Researcher: Thymidylate kinase binds phosphorylated nucleotides, and the site in question mixes charged side chains with oily ones. How can a small protein cover such a surface without burying charges unpaired?

The target is: MQSKFIVIEGLDGAGKSTAISFVRKYLEKNNLAAIYTREPGGTKIAEELRNLVLHNKYDEEIHSDSELLMIYAGRVQHYRNLIAPALEKGINVVSDRFYWSSMAYQGGGRGVELSKIRALNDNFLNGCEPDLVIYLDIDPILGLQRAQKVGSPDRIEKAGLEFFNRTRKVFKDLVKDLDNAIEIDAAKSIQEVEKQIYLILDKHFNFQN

The starting 63-residue minibinder is: MATFEDIIAEFAELMKESNGDLDPDSKRLILFLLYFKYFGGGPLQWLDDDDFDEMIDRFERRR

A model of the two together, with the target as the first chain:
Amino acid sequence: MQSKFIVIEGLDGAGKSTAISFVRKYLEKNNLAAIYTREPGGTKIAEELRNLVLHNKYDEEIHSDSELLMIYAGRVQHYRNLIAPALEKGINVVSDRFYWSSMAYQGGGRGVELSKIRALNDNFLNGCEPDLVIYLDIDPILGLQRAQKVGSPDRIEKAGLEFFNRTRKVFKDLVKDLDNAIEIDAAKSIQEVEKQIYLILDKHFNFQN
Amino acid sequence: MATFEDIIAEFAELMKESNGDLDPDSKRLILFLLYFKYFGGGPLQWLDDDDFDEMIDRFERRR
Repeated sequence: MQSKFIVIEGLDGAGKSTAISFVRKYLEKNNLAAIYTREPGGTKIAEELRNLVLHNKYDEEIHSDSELLMIYAGRVQHYRNLIAPALEKGINVVSDRFYWSSMAYQGGGRGVELSKIRALNDNFLNGCEPDLVIYLDIDPILGLQRAQKVGSPDRIEKAGLEFFNRTRKVFKDLVKDLDNAIEIDAAKSIQEVEKQIYLILDKHFNFQN
Repeated sequence: MATFEDIIAEFAELMKESNGDLDPDSKRLILFLLYFKYFGGGPLQWLDDDDFDEMIDRFERRR
């Protein structure tokens, strides 16, 4: 049985932690060895890059190009030193985010040409594709309608919603265009999300339906 | 200038106004939008669910 590289993608608030717990439960039930990791991060150097960006204690602004390149420096470390070796040993890898997050956030959200991000993937990761991407979709309009019960709508900036929508659109285009991916509606019940995750994992691991 | 404490403070005010009964995904969406308000889009992909859950936990421990 060949090991699988499984990635969970989605915007913040889409329930990636819950989805990962369902994947873990499935793999453990079927006695499939796995490691669980995340991006940005996952190795000591990648975690230091994450800390540098999130907790920048210097007077120096981090240029957006430098930020993108630091994401990819961490991603190369993560893939080459953790993910690929585990897969070669027959150990499954479940990652919270991978390169789709850069396409969505840097590309859709911040306006970087997607071809530039694909070129980083092609040149530094040899065009690595996960065996399965589980994309958790959340409709920001439904979430915003719930949030409007919370008080002043002026606290929710239109620019943040527009960033969310541009980022989400790239995720939805990726899941539409690629055959290794499935979209799950995060607004469904937790039981329905679990059921859908188990069905797709059964298909990918060739267990009986 | 802006800090995570600014986000948690505004989140707490919003939770008072809602009578506090939002599901976790709605809380994370609100925190995402507040984070964008204070820091813009750049650092957002560097955060994960654990970071947002810690912000929620810090709020709930204060209450």

Modeller: Every structure and outcome here is a computed prediction, untested by experiment. The starting design has no dependable placement on the target and serves as our initial running best. All mutations are in the binder.

Researcher: What does W46F/D48I do, in the loop between helices 2 and 3?

Modeller: It roughly matches the running best in silico and is not kept. Removing an indole NH and a negative charge makes the loop more hydrophobic, but the binding position remains uncertain.

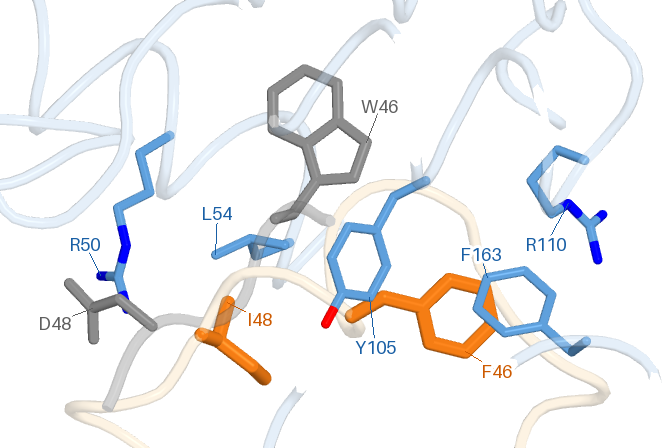
W46F/D48I near target R50, L54 and Y105, with the old binder laid onto the new pose, old side chains gray, new ones orange and target residues blue. In every panel, a dashed line is a polar contact in that particular model; the text goes by what most predictions agree on, which may be fewer bonds.

Researcher: And E10Q/L33Q/F36Y/D49Q, across all three helices?

Modeller: This candidate slightly underperforms in silico. Two acids become amides and helix 2 grows more polar, but no reliable contacts explain the result.

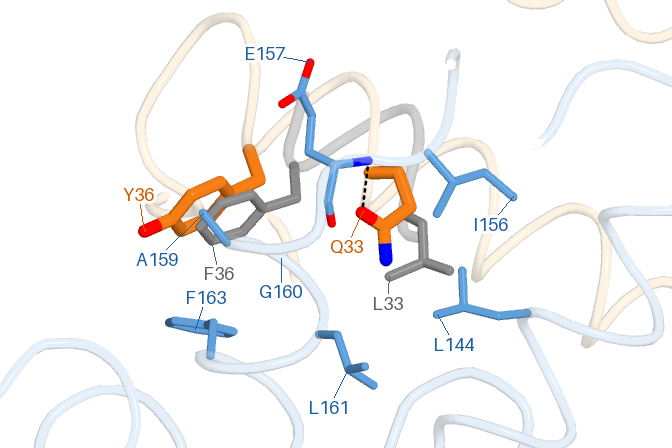
L33Q/F36Y near target L144, I156 and F163.

Researcher: What about G41P/W46F, both in the loop?

Modeller: It comes out about level and is not kept. The binder does acquire a defined position: its P41 lies against target F163 and hydrogen-bonds through its backbone to target R110, while its F46 sits among target P40, I71, R97 and Y105. Those contacts bring no overall advantage.

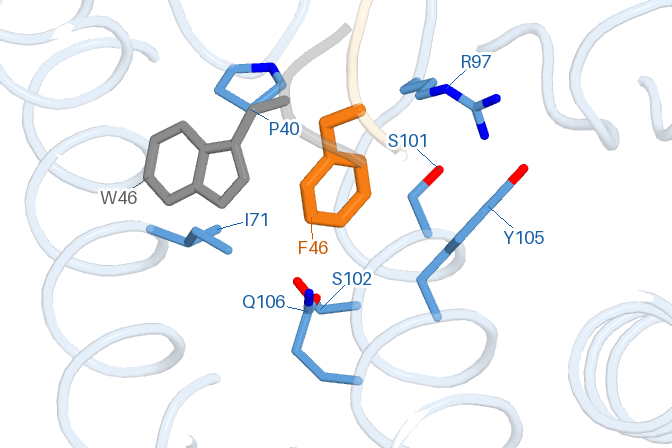
W46F among target P40, I71, R97 and Y105.

Researcher: How does F36H/Q45F fare?

Modeller: There is essentially no change. Helix 2 gets a more polar ring and the loop gains an oily one, with no trustworthy placement emerging.

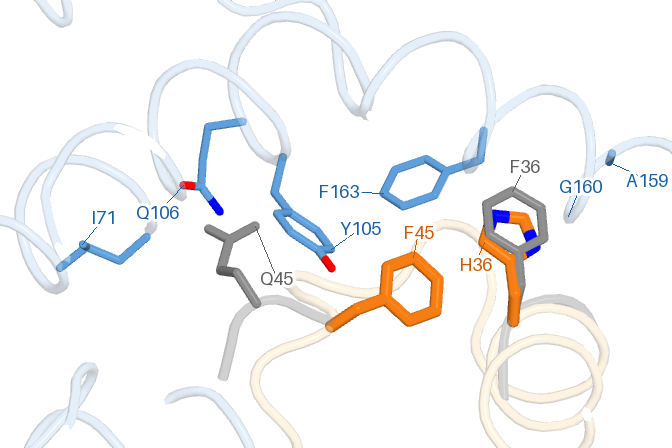
F36H/Q45F near target I71, Y105 and F163.

Researcher: And E10A/L47H?

Modeller: It underperforms in silico. Helix 1 loses an acid and a loop leucine becomes polar, but the placement is too uncertain to say which matters.

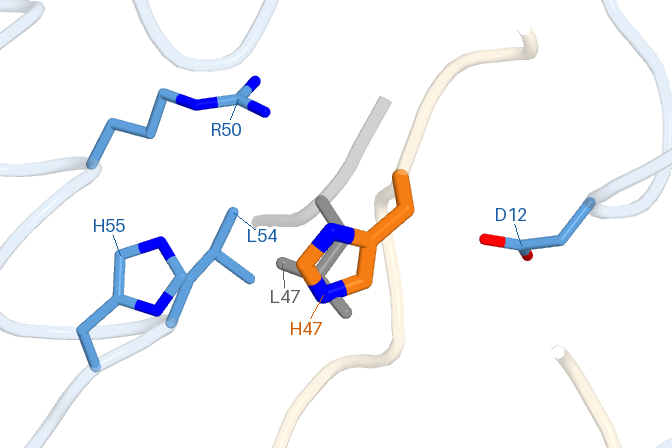
L47H near target R50, L54 and H55.

Researcher: What if E10Q/G42E moves an acid from helix 1 to the loop?

Modeller: That also underperforms in silico, leaving the start as the running best. Replacing glycine restricts the backbone, though there are no dependable contacts to support an explanation.

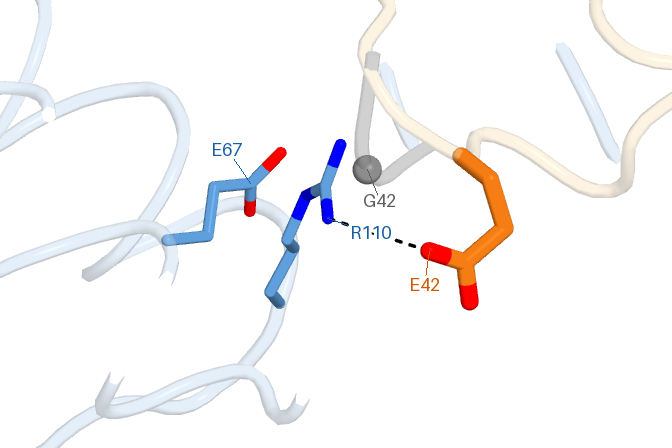
G42E near target E67 and R110.

Researcher: What happens with L14I/S26Q/L33F/G41P?

Modeller: This candidate outperforms the start by a wide margin in silico and becomes the running best. On helix 2, binder F33 nestles among target P140, L144, I156, G160, L161 and F164, a hydrophobic patch suited to a broad ring. In the loop, binder P41 rests on target R110 and F163. Binder I14, on helix 1, meets target R155, while binder Q26 only grazes target G143 and R146. F33 is a plausible contributor, and proline may stiffen the loop, but no mutation is isolated.

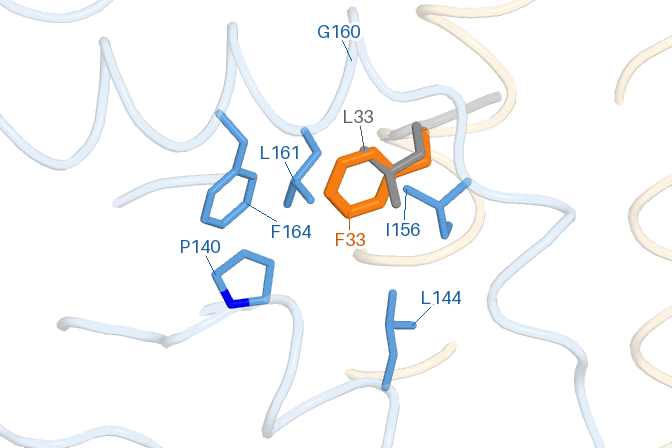
L33F among target P140, L144, I156, L161 and F164.

Researcher: What about removing two acids with E10A/D48S?

Modeller: It slightly outperforms in silico and is carried forward. Binder E10 gives up a salt bridge to target R155, and binder S48 merely touches target R38, where aspartate forms a salt bridge. Binder I14 also loses target R155, and binder D49 loses a hydrogen bond to the target S17 backbone. These losses do not explain the gain.

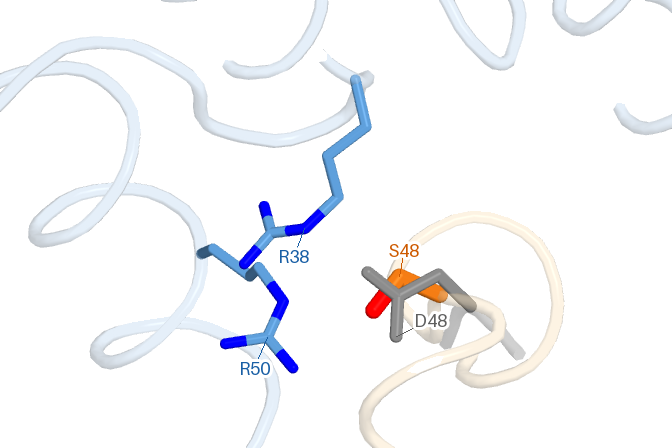
D48S near target R38 and R50.

Researcher: And P43G/Q45V in the loop?

Modeller: The pair outperforms in silico, giving a new running best. Binder P43 only brushes target L54, whereas glycine there makes a backbone hydrogen bond to target E67. Binder V45 retains glutamine's contacts with target I71 and Y105 and adds E67 and Q106. Binder W46 also gains target L49. Glycine's freedom and valine's compact, nonpolar shape may together seat the loop better.

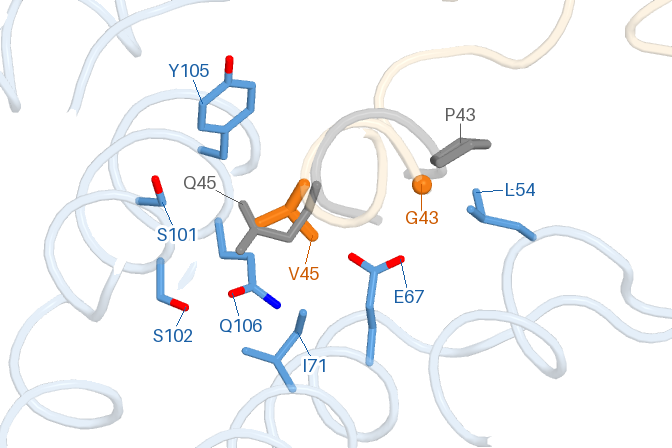
P43G/Q45V near target L54, E67, I71 and Y105.

Researcher: How does A9K/L29M/F36H/V45I compare?

Modeller: It underperforms in silico and is dropped. On helix 2, binder M29 additionally reaches target D12 and G13, and binder H36 adds a hydrogen bond to target E157. Binder I45 trades target Y105 for R110, while position 9 still makes no stable contact. However, the binder shifts, its G43 loses the bond to target E67, and its F33 leaves target P140. The new contacts may not repay that disturbance.

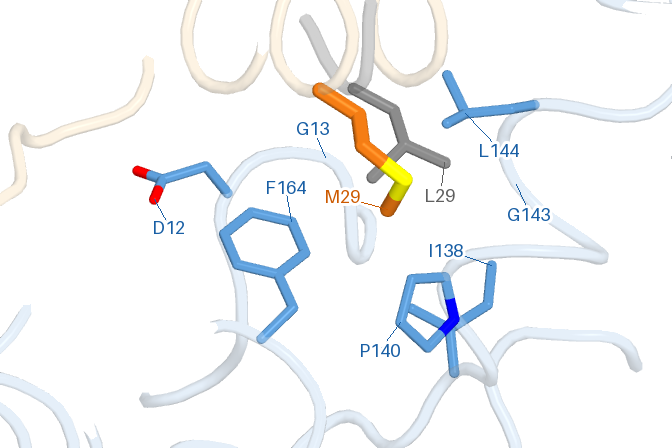
L29M near target D12, G13, P140 and L144.

Researcher: What does S18N/G42Q do?

Modeller: It underperforms heavily in silico, and the binder no longer has a reliable placement. In the running best, binder S18 only skims target V150, and binder G42 skims target E67 and R110. Such light contacts hardly explain the drop. The loop may need glycine's flexibility, but the mutations cannot be separated.

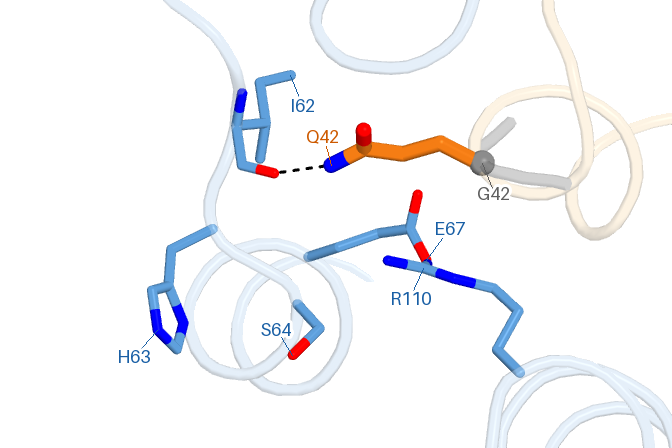
G42Q near target I62, E67 and R110.

Researcher: And trimming two side chains with L22A/F32A?

Modeller: The result is about even, so the running best stays. In the loop before helix 2, binder position 22 loses target A147. On helix 2, binder A32 keeps target D12 and F164 but loses L11 and F163. New contacts, binder I30 with target A147 and binder K37 with target I156, may compensate.

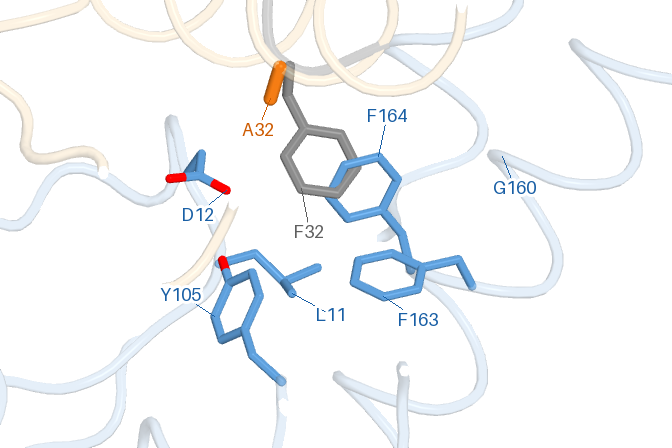
F32A near target L11, D12, F163 and F164.

Researcher: What about D25N/W46F?

Modeller: This candidate underperforms in silico. At the start of helix 2, binder N25 loses aspartate's hydrogen bond to the target G15 backbone, in a glycine-rich loop suited to anions. Binder W46 lies among target L49, V53, L54, M70 and I71, hydrogen-bonding to target E67 and, through its backbone, to target R50. Phenylalanine, smaller and lacking a ring NH, makes neither bond and sits toward target R97 and Y105. Either mutation could be responsible, and the earlier level results with W46F come from a poorly placed parent with perhaps little to lose.

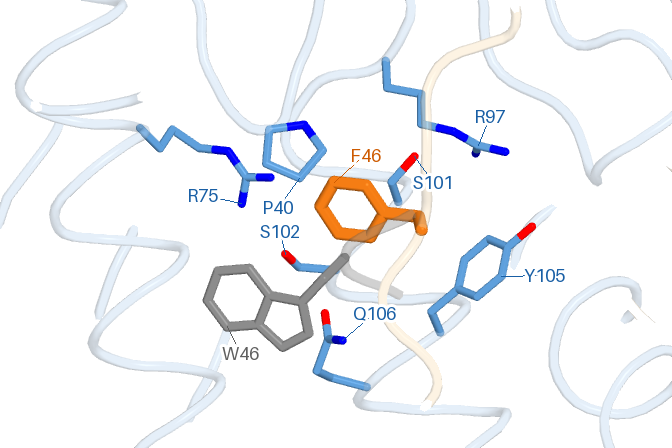
W46F near target P40, R97 and Y105, with the old binder laid onto the new pose.

Researcher: How about F32S/G42Q?

Modeller: In silico, it underperforms. Binder S32 keeps only target D12, losing the ring's hydrophobic partners, while binder Q42 makes glancing contacts. The binder shifts, and its D25 loses the bond to target G15. Since alanine is tolerated at 32 alongside L22A, ring loss seems an incomplete explanation; serine's polarity or the missing glycine may matter.

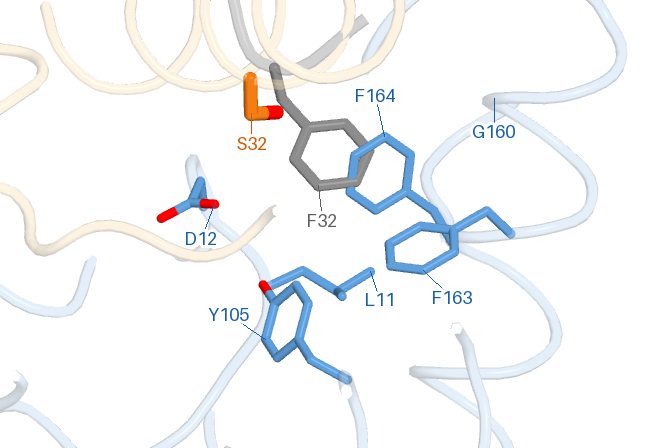
F32S near target L11, D12, F163 and F164.

Researcher: And F4Q/F36T/V45L/D51E?

Modeller: That underperforms by a large margin in silico. Binder F36 covers target A159, G160 and F163, whereas threonine reaches only G160. Binder L45 loses target I71 and Q106 and gains R110, and binder F33 loses target L144 and L161. On helix 3, binder E51 preserves the salt bridge to target R50, while binder position 4 loses only a faint touch on target H55. Poorer hydrophobic packing is a likely cause.

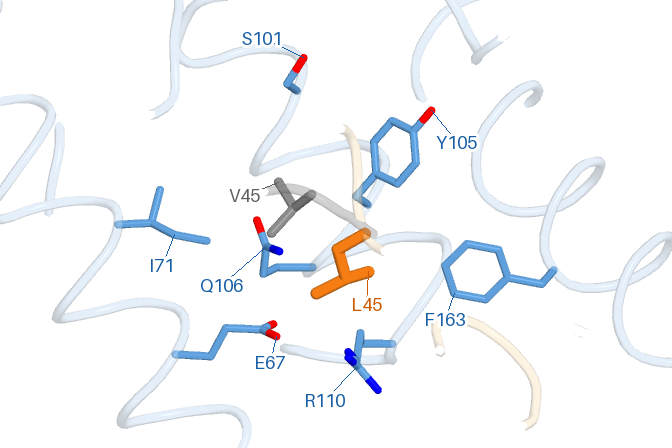
V45L near target E67, I71, Y105 and R110.

Researcher: What does R28S/I30P do to helix 2?

Modeller: The candidate underperforms severely in silico, with no credible placement left. In the running best, binder I30 presses against target L144 and V150, while binder R28 hardly reaches target G13 and S17. Proline lacks the backbone NH a helix needs, so it may distort this contact surface, although R28S could contribute.

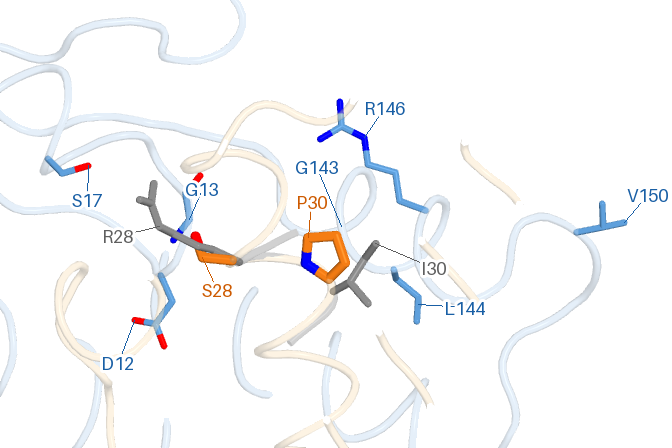
R28S/I30P near target G13, S17, L144 and V150.

Researcher: And S18L/F32A/L44I/F52L?

Modeller: It greatly underperforms in silico. The binder shifts, and its loop residue 44 leaves target Y105 and F163 for V53, L54, E67 and I71, which surround binder W46 in the running best. Binder L18 gains packing against target A147 and V150, and binder L52 still meets target D12. But binder A32 retains only target D12, and binder L29 loses target P140 and F164. The rearrangement probably costs more than it gains.

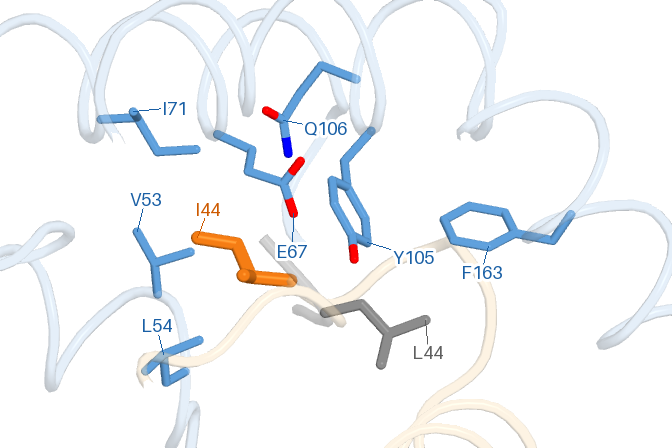
L44I near target V53, L54, E67 and I71.

Researcher: Which design is best overall?

Modeller: The one carrying E10A/L14I/S26Q/L33F/G41P/P43G/Q45V/D48S. It far outperforms the start in silico, with moderate confidence in its predicted interface.

Its sequence is: MATFEDIIAAFAEIMKESNGDLDPDQKRLILFFLYFKYFGPGGLVWLSDDDFDEMIDRFERRR

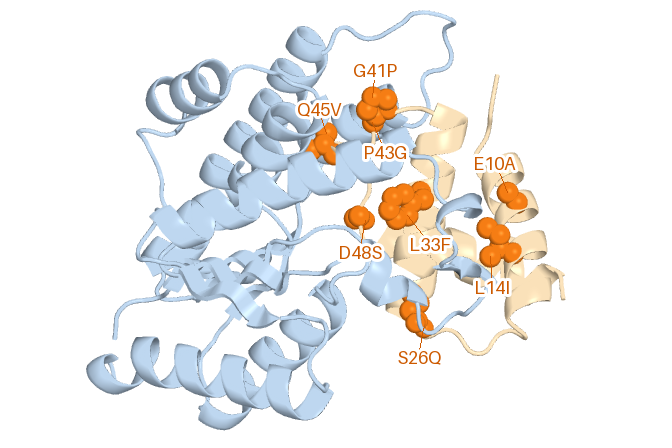
The whole complex, with the target pale blue, the binder pale orange and side chains that differ from the start as orange spheres.

Researcher: What does this target want from a binder?

Modeller: The predictions favor a hydrophobic helix face followed by a closely fitted loop. On binder helix 2, aliphatic L29 and I30 and aromatic F33 and F36 cover the target patch around L144, I156, F163 and F164. The ring at binder position 32 appears less essential.

In the binder loop, they favor proline at 41, glycines at 42 and 43, leucine at 44 and compact valine at 45. Tryptophan at 46 suits a hydrophobic pocket with target E67 as a hydrogen-bond partner. Binder acids meet the polar parts of the site: D25 at the target G15 backbone, and D49, D50 and D51 at target K16, R38 and R50, respectively. Binder positions 10 and 48 can do without their salt bridges.

The predictions disfavor candidates that put proline within helix 2, replace glycine 42, shrink residue 36, enlarge valine 45, or give up the hydrogen bonds at 25 and 46. Because these mutations come in groups, each preference is an inference, but added contacts repeatedly fail to pay off when they accompany a shift of the whole binder.